Designing a minibinder against an HxlR family regulator

How can a small helical protein fit a surface that mixes oily patches, hydroxyl groups and positive charges? This site on an HxlR family transcriptional regulator from Pseudomonadota sets prolines, leucines and a phenylalanine beside serines, threonines, arginines and a lysine. All structures and binding effects described here are computed, not measured.

Target sequence: MSDIPTKKTDFKAMPTYAFCPVITALEVIGERWVILILRDLLRNPTRRFQDLQDSLKGCAPSTLSTRLKALEAHGLIERRLYEQHPPRLEYLLTVKGRAVGPVVASLRDWGLQLQAEDPDSQSPV

Starting binder: MSELEKLAKEAVKYAEDMDDMYSIVMYYSFQISDDEDFVELLAYLLFYRKKKVGDEYKEFYEFVREFLKDNGLEKYIGFLEDKFEELVEEDEQ

Predicted complex (target, then binder):
């Protein structure tokens, strides 16, 4: 027997995992470095792998590669081949990916509030 | 030589630094859908990188090993290393 949910009131108060939009967003941006990659691509029209690695101090190259593959699979970034011999890639936001801008801005604003409450805290990236 | 070896040899021939090696791996990780073929290409990339830069290839080797782990291909590390060792041995006679 399921719990005794009453009709509309209980369903409004207790969304399922599949219906929670915050969980949906976290499946995309919840891994370390992802938001910072998106921020860097919002600020720069295109980036090479090395540019992102330099911007993300402490991100191992294999970790960066995994994050880029996942972001591409979600349709938030695309790769552009700008040289064939050897194949050289740069990364840029898709139209869908640029929609993350307000999310990044909100995180920055909240981070500024947190920094004002604890002046010893600094974000190195 | 195989088509995978030709691709790797050509790519490494023009690669100037580790950023080029990262791009080569990222590019072929999407161009080659068969995991064994992709890992075989990585072995050729490693071999030709070693031939081109000597002991400096070890930075690329560490990246390739970690890349396989992080991309769900850890089970192929043994295959990679076996193929790489085979290529080195054949080159040395």
């Amino acid at each position: 027997m399921s719990d005794i949910p009453t009709k509309k009131t209980d369903f409004k108060a207790m969304p399922t995992y599949a219906f929670c939009p915050v969980i949906t967003a976290l499946e995309v941006i919840g891994e370390r470095w992802v938001i910072l990659i998106l921020r860097d691509l919002l600020r720069n029209p295109t980036r090479r792998f090395q540019d992102l690695q330099d911007s993300l101090k402490g991100c191992a190259p294999s970790t960066l590669s995994t994050r880029l593959k996942a972001l591409e699979a979600h349709g938030l970034i695309e790769r552009r081949l700008y040289e064939q011999h050897p194949p050289r890639l740069e990364y840029l936001l898709t139209v869908k990916g640029r929609a993350v801008g307000p999310v990044v801005a909100s995180l920055r604003d909240w981070g500024l509030q947190l920094q004002a409450e604890d002046p010893d805290s600094q974000s190195p990236v | 030589m195989s088509e995978l070896e030709k691709l790797a040899k050509e790519a490494v021939k023009y690669a100037e630094d580790m950023d080029d090696m990262y791009s080569i791996v990222m590019y072929y990780s999407f161009q080659i859908s068969d995991d064994e073929d992709f890992v075989e290409l990585l072995a050729y990339l490693l071999f030709y990188r070693k031939k081109k830069v000597g002991d400096e290839y070890k930075e690329f080797y560490e990246f390739v090993r970690e890349f396989l782990k992080d991309n769900g291909l850890e089970k192929y590390i043994g295959f990679l290393e076996d193929k790489f060792e085979e290529l080195v041995e054949e080159d040395e006679q």

In the starting model, the binder's second helix lies across the target's strands and the loop bearing Pro86 and Pro87, while its fourth helix meets the target helix spanning Pro61 to Lys69. Every mutation is in the binder, and each mutant is compared with the parent sequence, meaning the best design so far.

1. What happens on changing aspartate 70 to leucine, where the fourth helix hydrogen bonds to target Ser62? The predicted effect is neutral, and the parent sequence stays. Leucine rests against Ser62, so packing may make up for the lost bond.

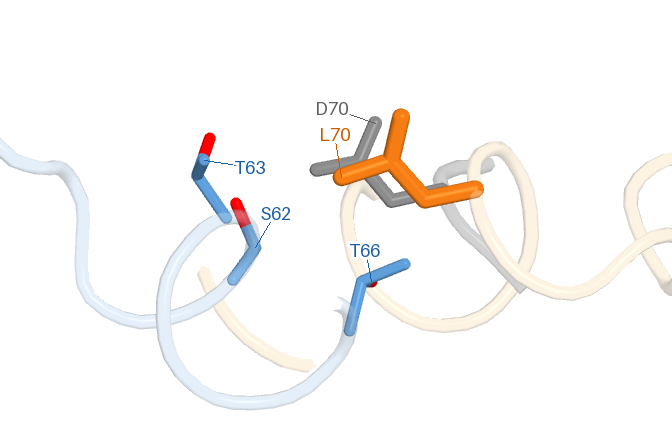
Aspartate 70 to leucine, with the old side chain gray, the new one orange, and target Ser62, Thr63 and Thr66 blue. These views use one predicted model apiece and draw its polar contacts as dashes; only those that persist from model to model count as bonds in the text.

2. In the second helix, Ser23 grazes target Pro87, Arg88 and Leu89, and Phe30 lies against target Arg79. How do serine 23 to valine and phenylalanine 30 to tryptophan fare? The predicted effect is strongly negative, with no reliable bound arrangement. Either larger side chain might crowd the interface.

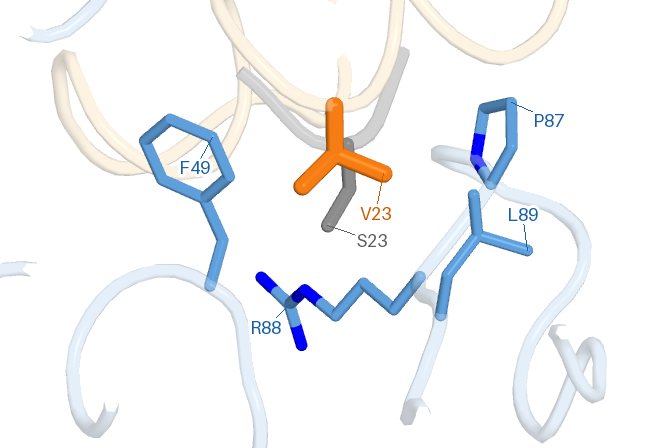
Serine 23 to valine, with target Phe49, Pro87, Arg88 and Leu89.

3. What about glutamine 31 to glutamate, leucine 41 to phenylalanine and aspartate 70 to asparagine, where only Asp70 has a steady target partner, Ser62? Together they have a neutral predicted effect and are not kept. Asn70 only brushes target Ser62, Thr63 and Thr66, again suggesting that the original hydrogen bond adds little.

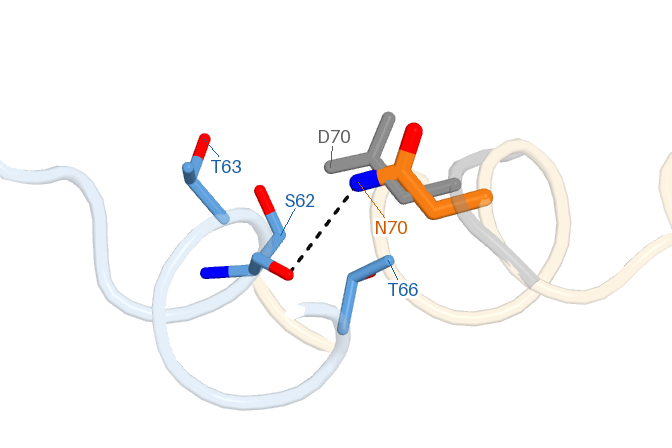
Aspartate 70 to asparagine, beside target Ser62, Thr63 and Thr66.

4. Binder Tyr22 covers target Phe49 and Pro61, next to Ser23 with its light contacts. What follows from tyrosine 22 to lysine with serine 23 to aspartate? A strongly negative effect is predicted, and the binder cannot be placed with confidence. Burying charges against nonpolar groups is a plausible cost.

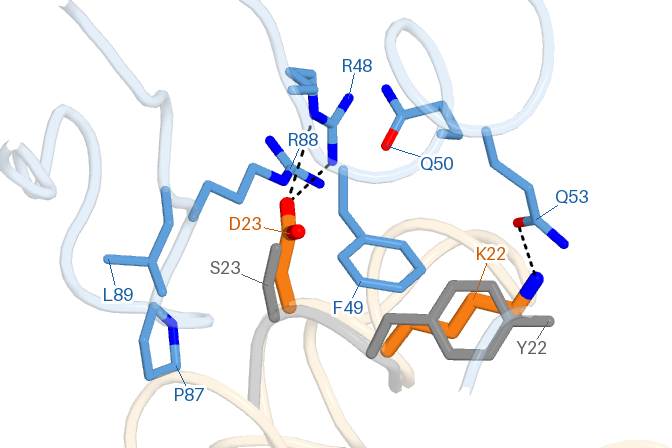
Tyrosine 22 to lysine and serine 23 to aspartate, with target residues including Phe49, Gln50, Arg88 and Leu89.

5. What does tyrosine 27 to tryptophan do where the second helix meets target Leu81, Pro87 and Leu89? The predicted effect is negligible, so tyrosine stays. Tryptophan keeps those partners and reaches target Arg79, suggesting room for a larger ring but little reward.

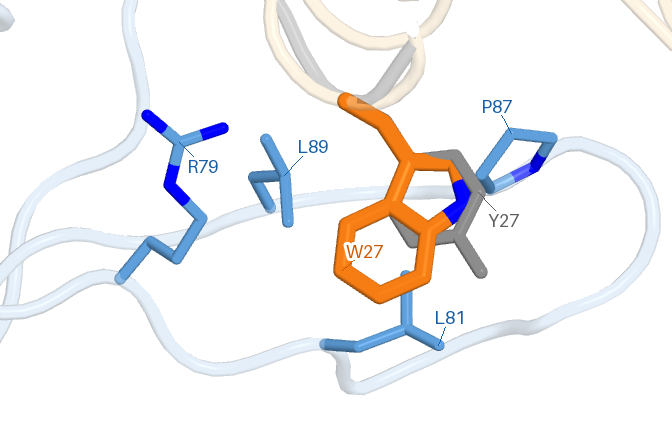
Tyrosine 27 to tryptophan, among target Arg79, Leu81, Pro87 and Leu89.

6. Binder Phe30 rests on target Arg79, Glu66 skims target Ser62, and Asn71 leans on target Lys69. What comes of phenylalanine 30 to tyrosine, glutamate 66 to arginine and asparagine 71 to serine? This mutant's predicted effect is negative. Tyr30 still meets Arg79 and Arg66 presses against Ser62, but Ser71 only grazes target Thr66. Losing the Lys69 contact or adding positive charge near a basic surface may be responsible.

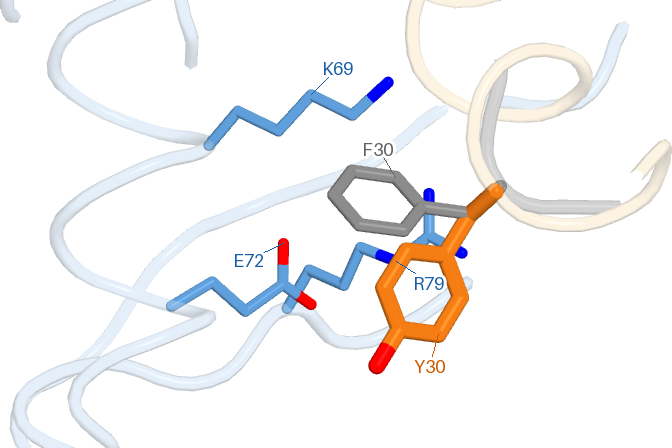
Phenylalanine 30 to tyrosine, with target Lys69, Glu72 and Arg79.

7. Binder Asp20 touches target Pro86 and forms a salt bridge with target Arg88. How does aspartate 20 to valine compare? It is neutral in predicted effect and is not adopted. Valine retains Pro86, and binder Tyr14 loses target His85. New contacts from binder Asp19 to target Arg48 and Phe49, and from binder Ser23 to target Leu89, may offset the missing bridge.

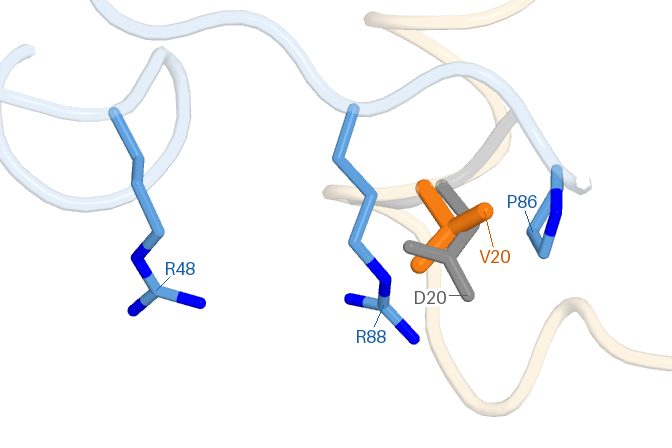
Aspartate 20 to valine, near target Arg48, Pro86 and Arg88.

8. Binder Glu16, in a loop, pairs with target Arg88, which Ser23 also brushes, while Tyr22 covers target Phe49 and Pro61. What results from glutamate 16 to tyrosine, tyrosine 22 to histidine and serine 23 to asparagine? The predicted effect is strongly negative. No dependable complex emerges to explain it, though positions 22 and 23 also changed in mutant 4.

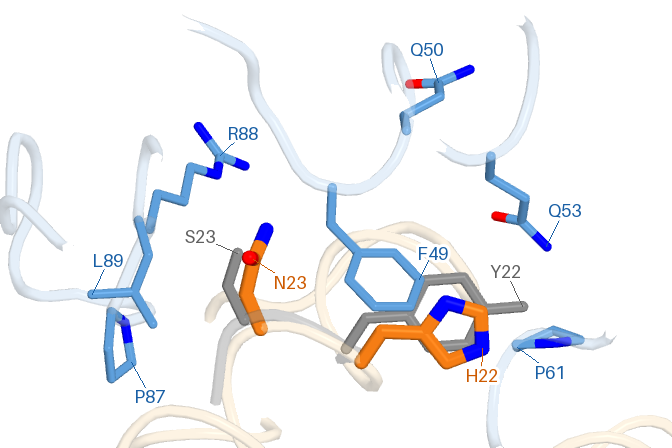
Tyrosine 22 to histidine and serine 23 to asparagine, with target residues including Phe49, Pro61, Pro87 and Leu89.

9. Ser29, in the binder's second helix, scarcely reaches target Lys69. What does serine 29 to aspartate bring? The predicted effect is positive, and this mutant becomes the parent sequence. Asp29 forms a salt bridge with Lys69, and binder Asn71 gains a hydrogen bond to the same lysine. Complementary charge is the likely benefit.

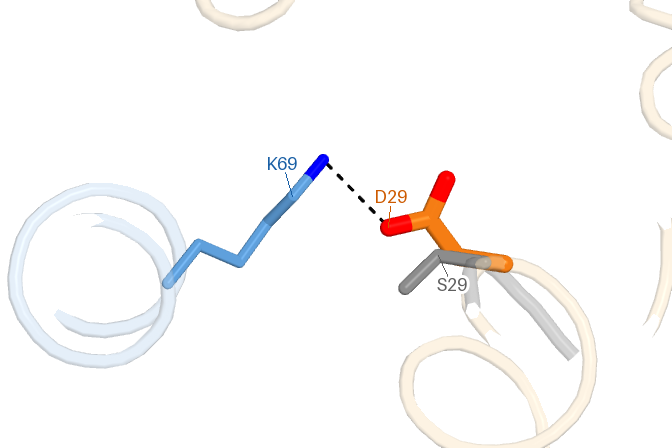
Serine 29 to aspartate, beside target Lys69.

10. In the fourth helix, Phe63 lies over target Pro61 and Ser62, and Glu66 skims that serine. How do phenylalanine 63 to aspartate and glutamate 66 to aspartate fare? Their predicted effect is strongly negative, leaving no credible bound model. Replacing the ring over a proline with a carboxylate seems the likelier cause, although neither mutation is tested alone.

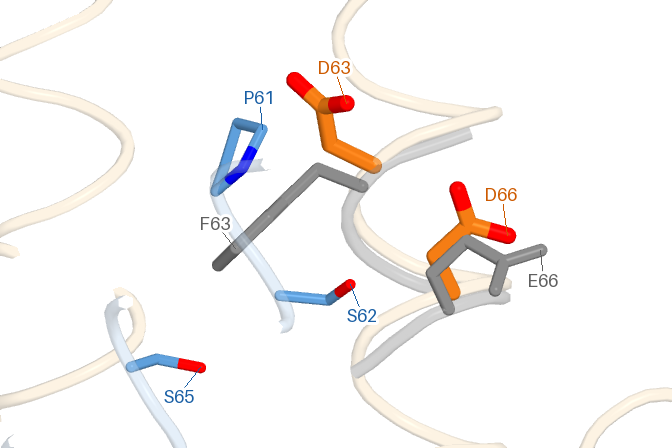
Phenylalanine 63 to aspartate and glutamate 66 to aspartate, with target Pro61, Ser62 and Ser65.

11. What about phenylalanine 67 to leucine, where the fourth helix rests on target Ser65? The effect is predicted to be neutral, so phenylalanine remains. Leucine makes only glancing contact with target Ser62 and Ser65, while binder Asp29 settles against target Lys69. The ring appears dispensable.

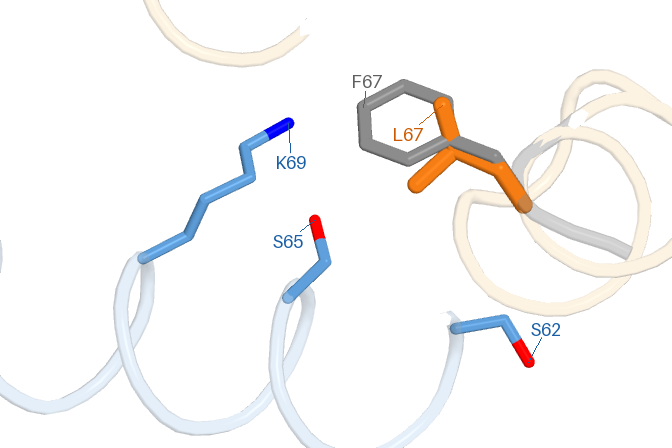
Phenylalanine 67 to leucine, near target Ser62, Ser65 and Lys69.

12. Binder Asp19 touches target Gln50 and hydrogen bonds to its backbone, Asp29 pairs with target Lys69, and Phe67 meets target Ser65. What follows from aspartate 19 to tyrosine, aspartate 29 to glutamine and phenylalanine 67 to histidine? A negative effect is predicted. Tyr19 and Gln29 still touch their partners but lose the backbone bond and salt bridge, and binder Ser23 loses packing against target Arg88. These losses probably outweigh a new hydrogen bond from His67 to Ser65.

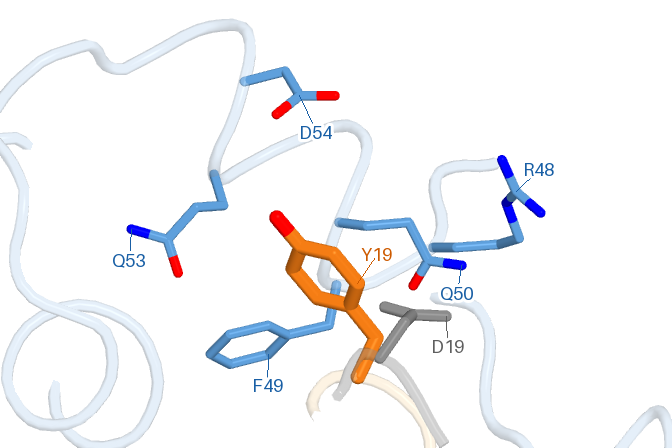
Aspartate 19 to tyrosine, with target residues including Arg48, Phe49 and Gln50.

13. What happens when tyrosine 22 to lysine, over target Phe49 and Pro61, accompanies aspartate 70 to glutamate, at the bond to target Ser62? The predicted effect is strongly negative, and the binder finds no convincing placement. Since position 70 has tolerated other residues, suspicion falls on the loss of the Tyr22 ring.

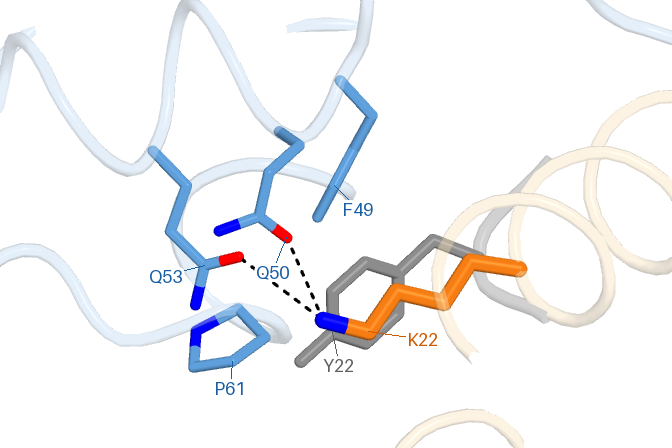
Tyrosine 22 to lysine, with target Phe49, Gln50, Gln53 and Pro61.

14. Binder Phe63 covers target Pro61 and Ser62, and Asp70 bonds to that serine. What comes of phenylalanine 63 to tyrosine with aspartate 70 to glutamate? With a positive predicted effect, both enter the parent sequence. Tyr63 preserves the packing and hydrogen bonds to target Ser65, while Glu70 bonds to target Thr66 and the Thr63 backbone. Binder Asn71 switches its bond from target Lys69 to Thr66, and binder Ser23 loses contacts with target Arg88 and Leu89. The added hydroxyl and longer acid plausibly suit this polar helix, but their contributions cannot be separated.

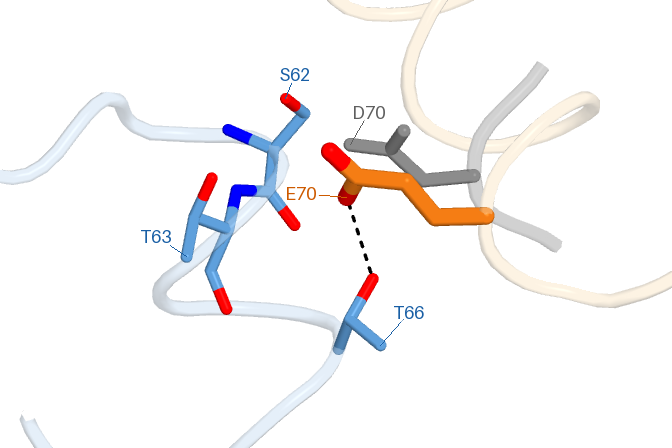
Aspartate 70 to glutamate, beside target Ser62, Thr63 and Thr66.

15. Ala11, in the binder's first helix, grazes target Pro86 and Pro87, while Ser23 brushes target Pro87, Arg88 and Leu89. How do alanine 11 to asparagine and serine 23 to asparagine fare? The pair has a strongly negative predicted effect and yields no trustworthy complex. Ser23 may occupy a space too tight for an amide.

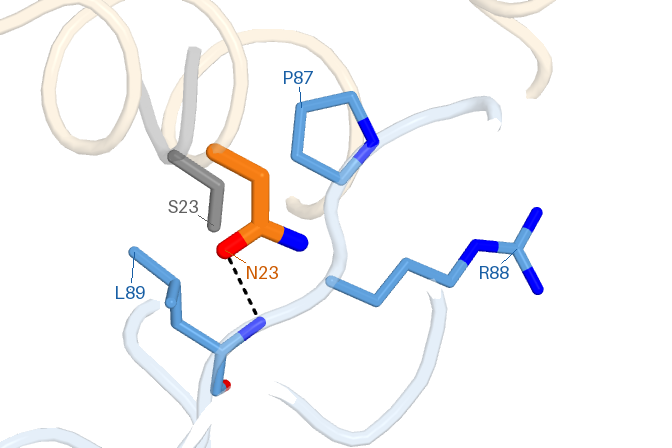
Serine 23 to asparagine, with target Pro87, Arg88 and Leu89.

16. Binder Ala11 skims target Pro86 and Pro87, Asp19 bonds to the target's Gln50 backbone, and Glu89 in the fifth helix has no steady partner. What results from alanine 11 to asparagine, aspartate 19 to glutamate and glutamate 89 to lysine? The predicted effect is positive, and all are kept. Glu19 bonds to the backbone of target Phe49 and Gln50 and forms a salt bridge with target Arg48, as Asp19 does in the starting model. Asn11 remains peripheral, Lys89 finds no partner, and binder Tyr14 loses target His85. Glutamate's reach is a plausible explanation, though it is not isolated. Tolerance of Asn11 here points to position 23 as the trouble in mutant 15.

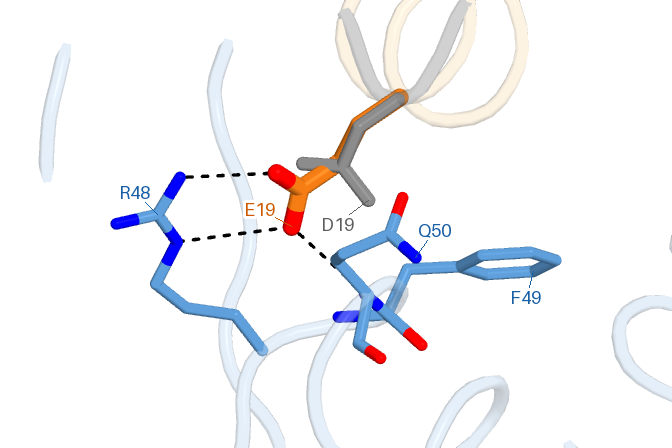
Aspartate 19 to glutamate, beside target Arg48, Phe49 and Gln50.

The best design overall is mutant 16, with a strongly positive predicted effect relative to the start. It carries Asn11, Glu19, Asp29, Tyr63, Glu70 and Lys89.

Final binder: MSELEKLAKENVKYAEDMEDMYSIVMYYDFQISDDEDFVELLAYLLFYRKKKVGDEYKEFYEYVREFLKENGLEKYIGFLEDKFEELVKEDEQ

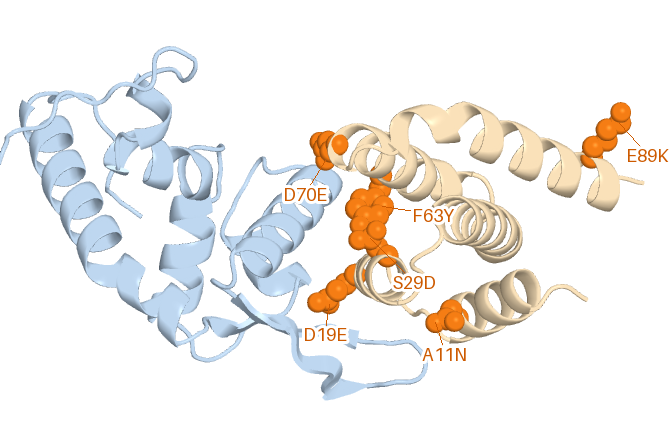
The final complex, with the target pale blue, the binder pale orange and side chains that differ from the start as orange spheres.

The predictions favor a nonpolar center edged with acids. Binder positions 22 and 63 appear to need aromatic rings over target Phe49 and Pro61, with tyrosine at 63 also reaching target Ser65. Binder Ile24, Met26, Tyr27 and Phe30 extend the packing, though the first two are never varied. Around them, the favored design places aspartate at 29 against target Lys69, the only gain traced to a single mutation, glutamate at 19 against target Arg48, and glutamate at 70 along target Ser62, Thr63 and Thr66.

Binder positions 20, 27 and 67 each accept a different nonpolar side chain without predicted gain. The models argue against putting charges in place of the rings at 22 and 63, and against enlarging Ser23. Although these warnings come from combined mutations, every mutant that alters Ser23 has a strongly negative predicted effect, so the predictions favor keeping it small despite its light contacts.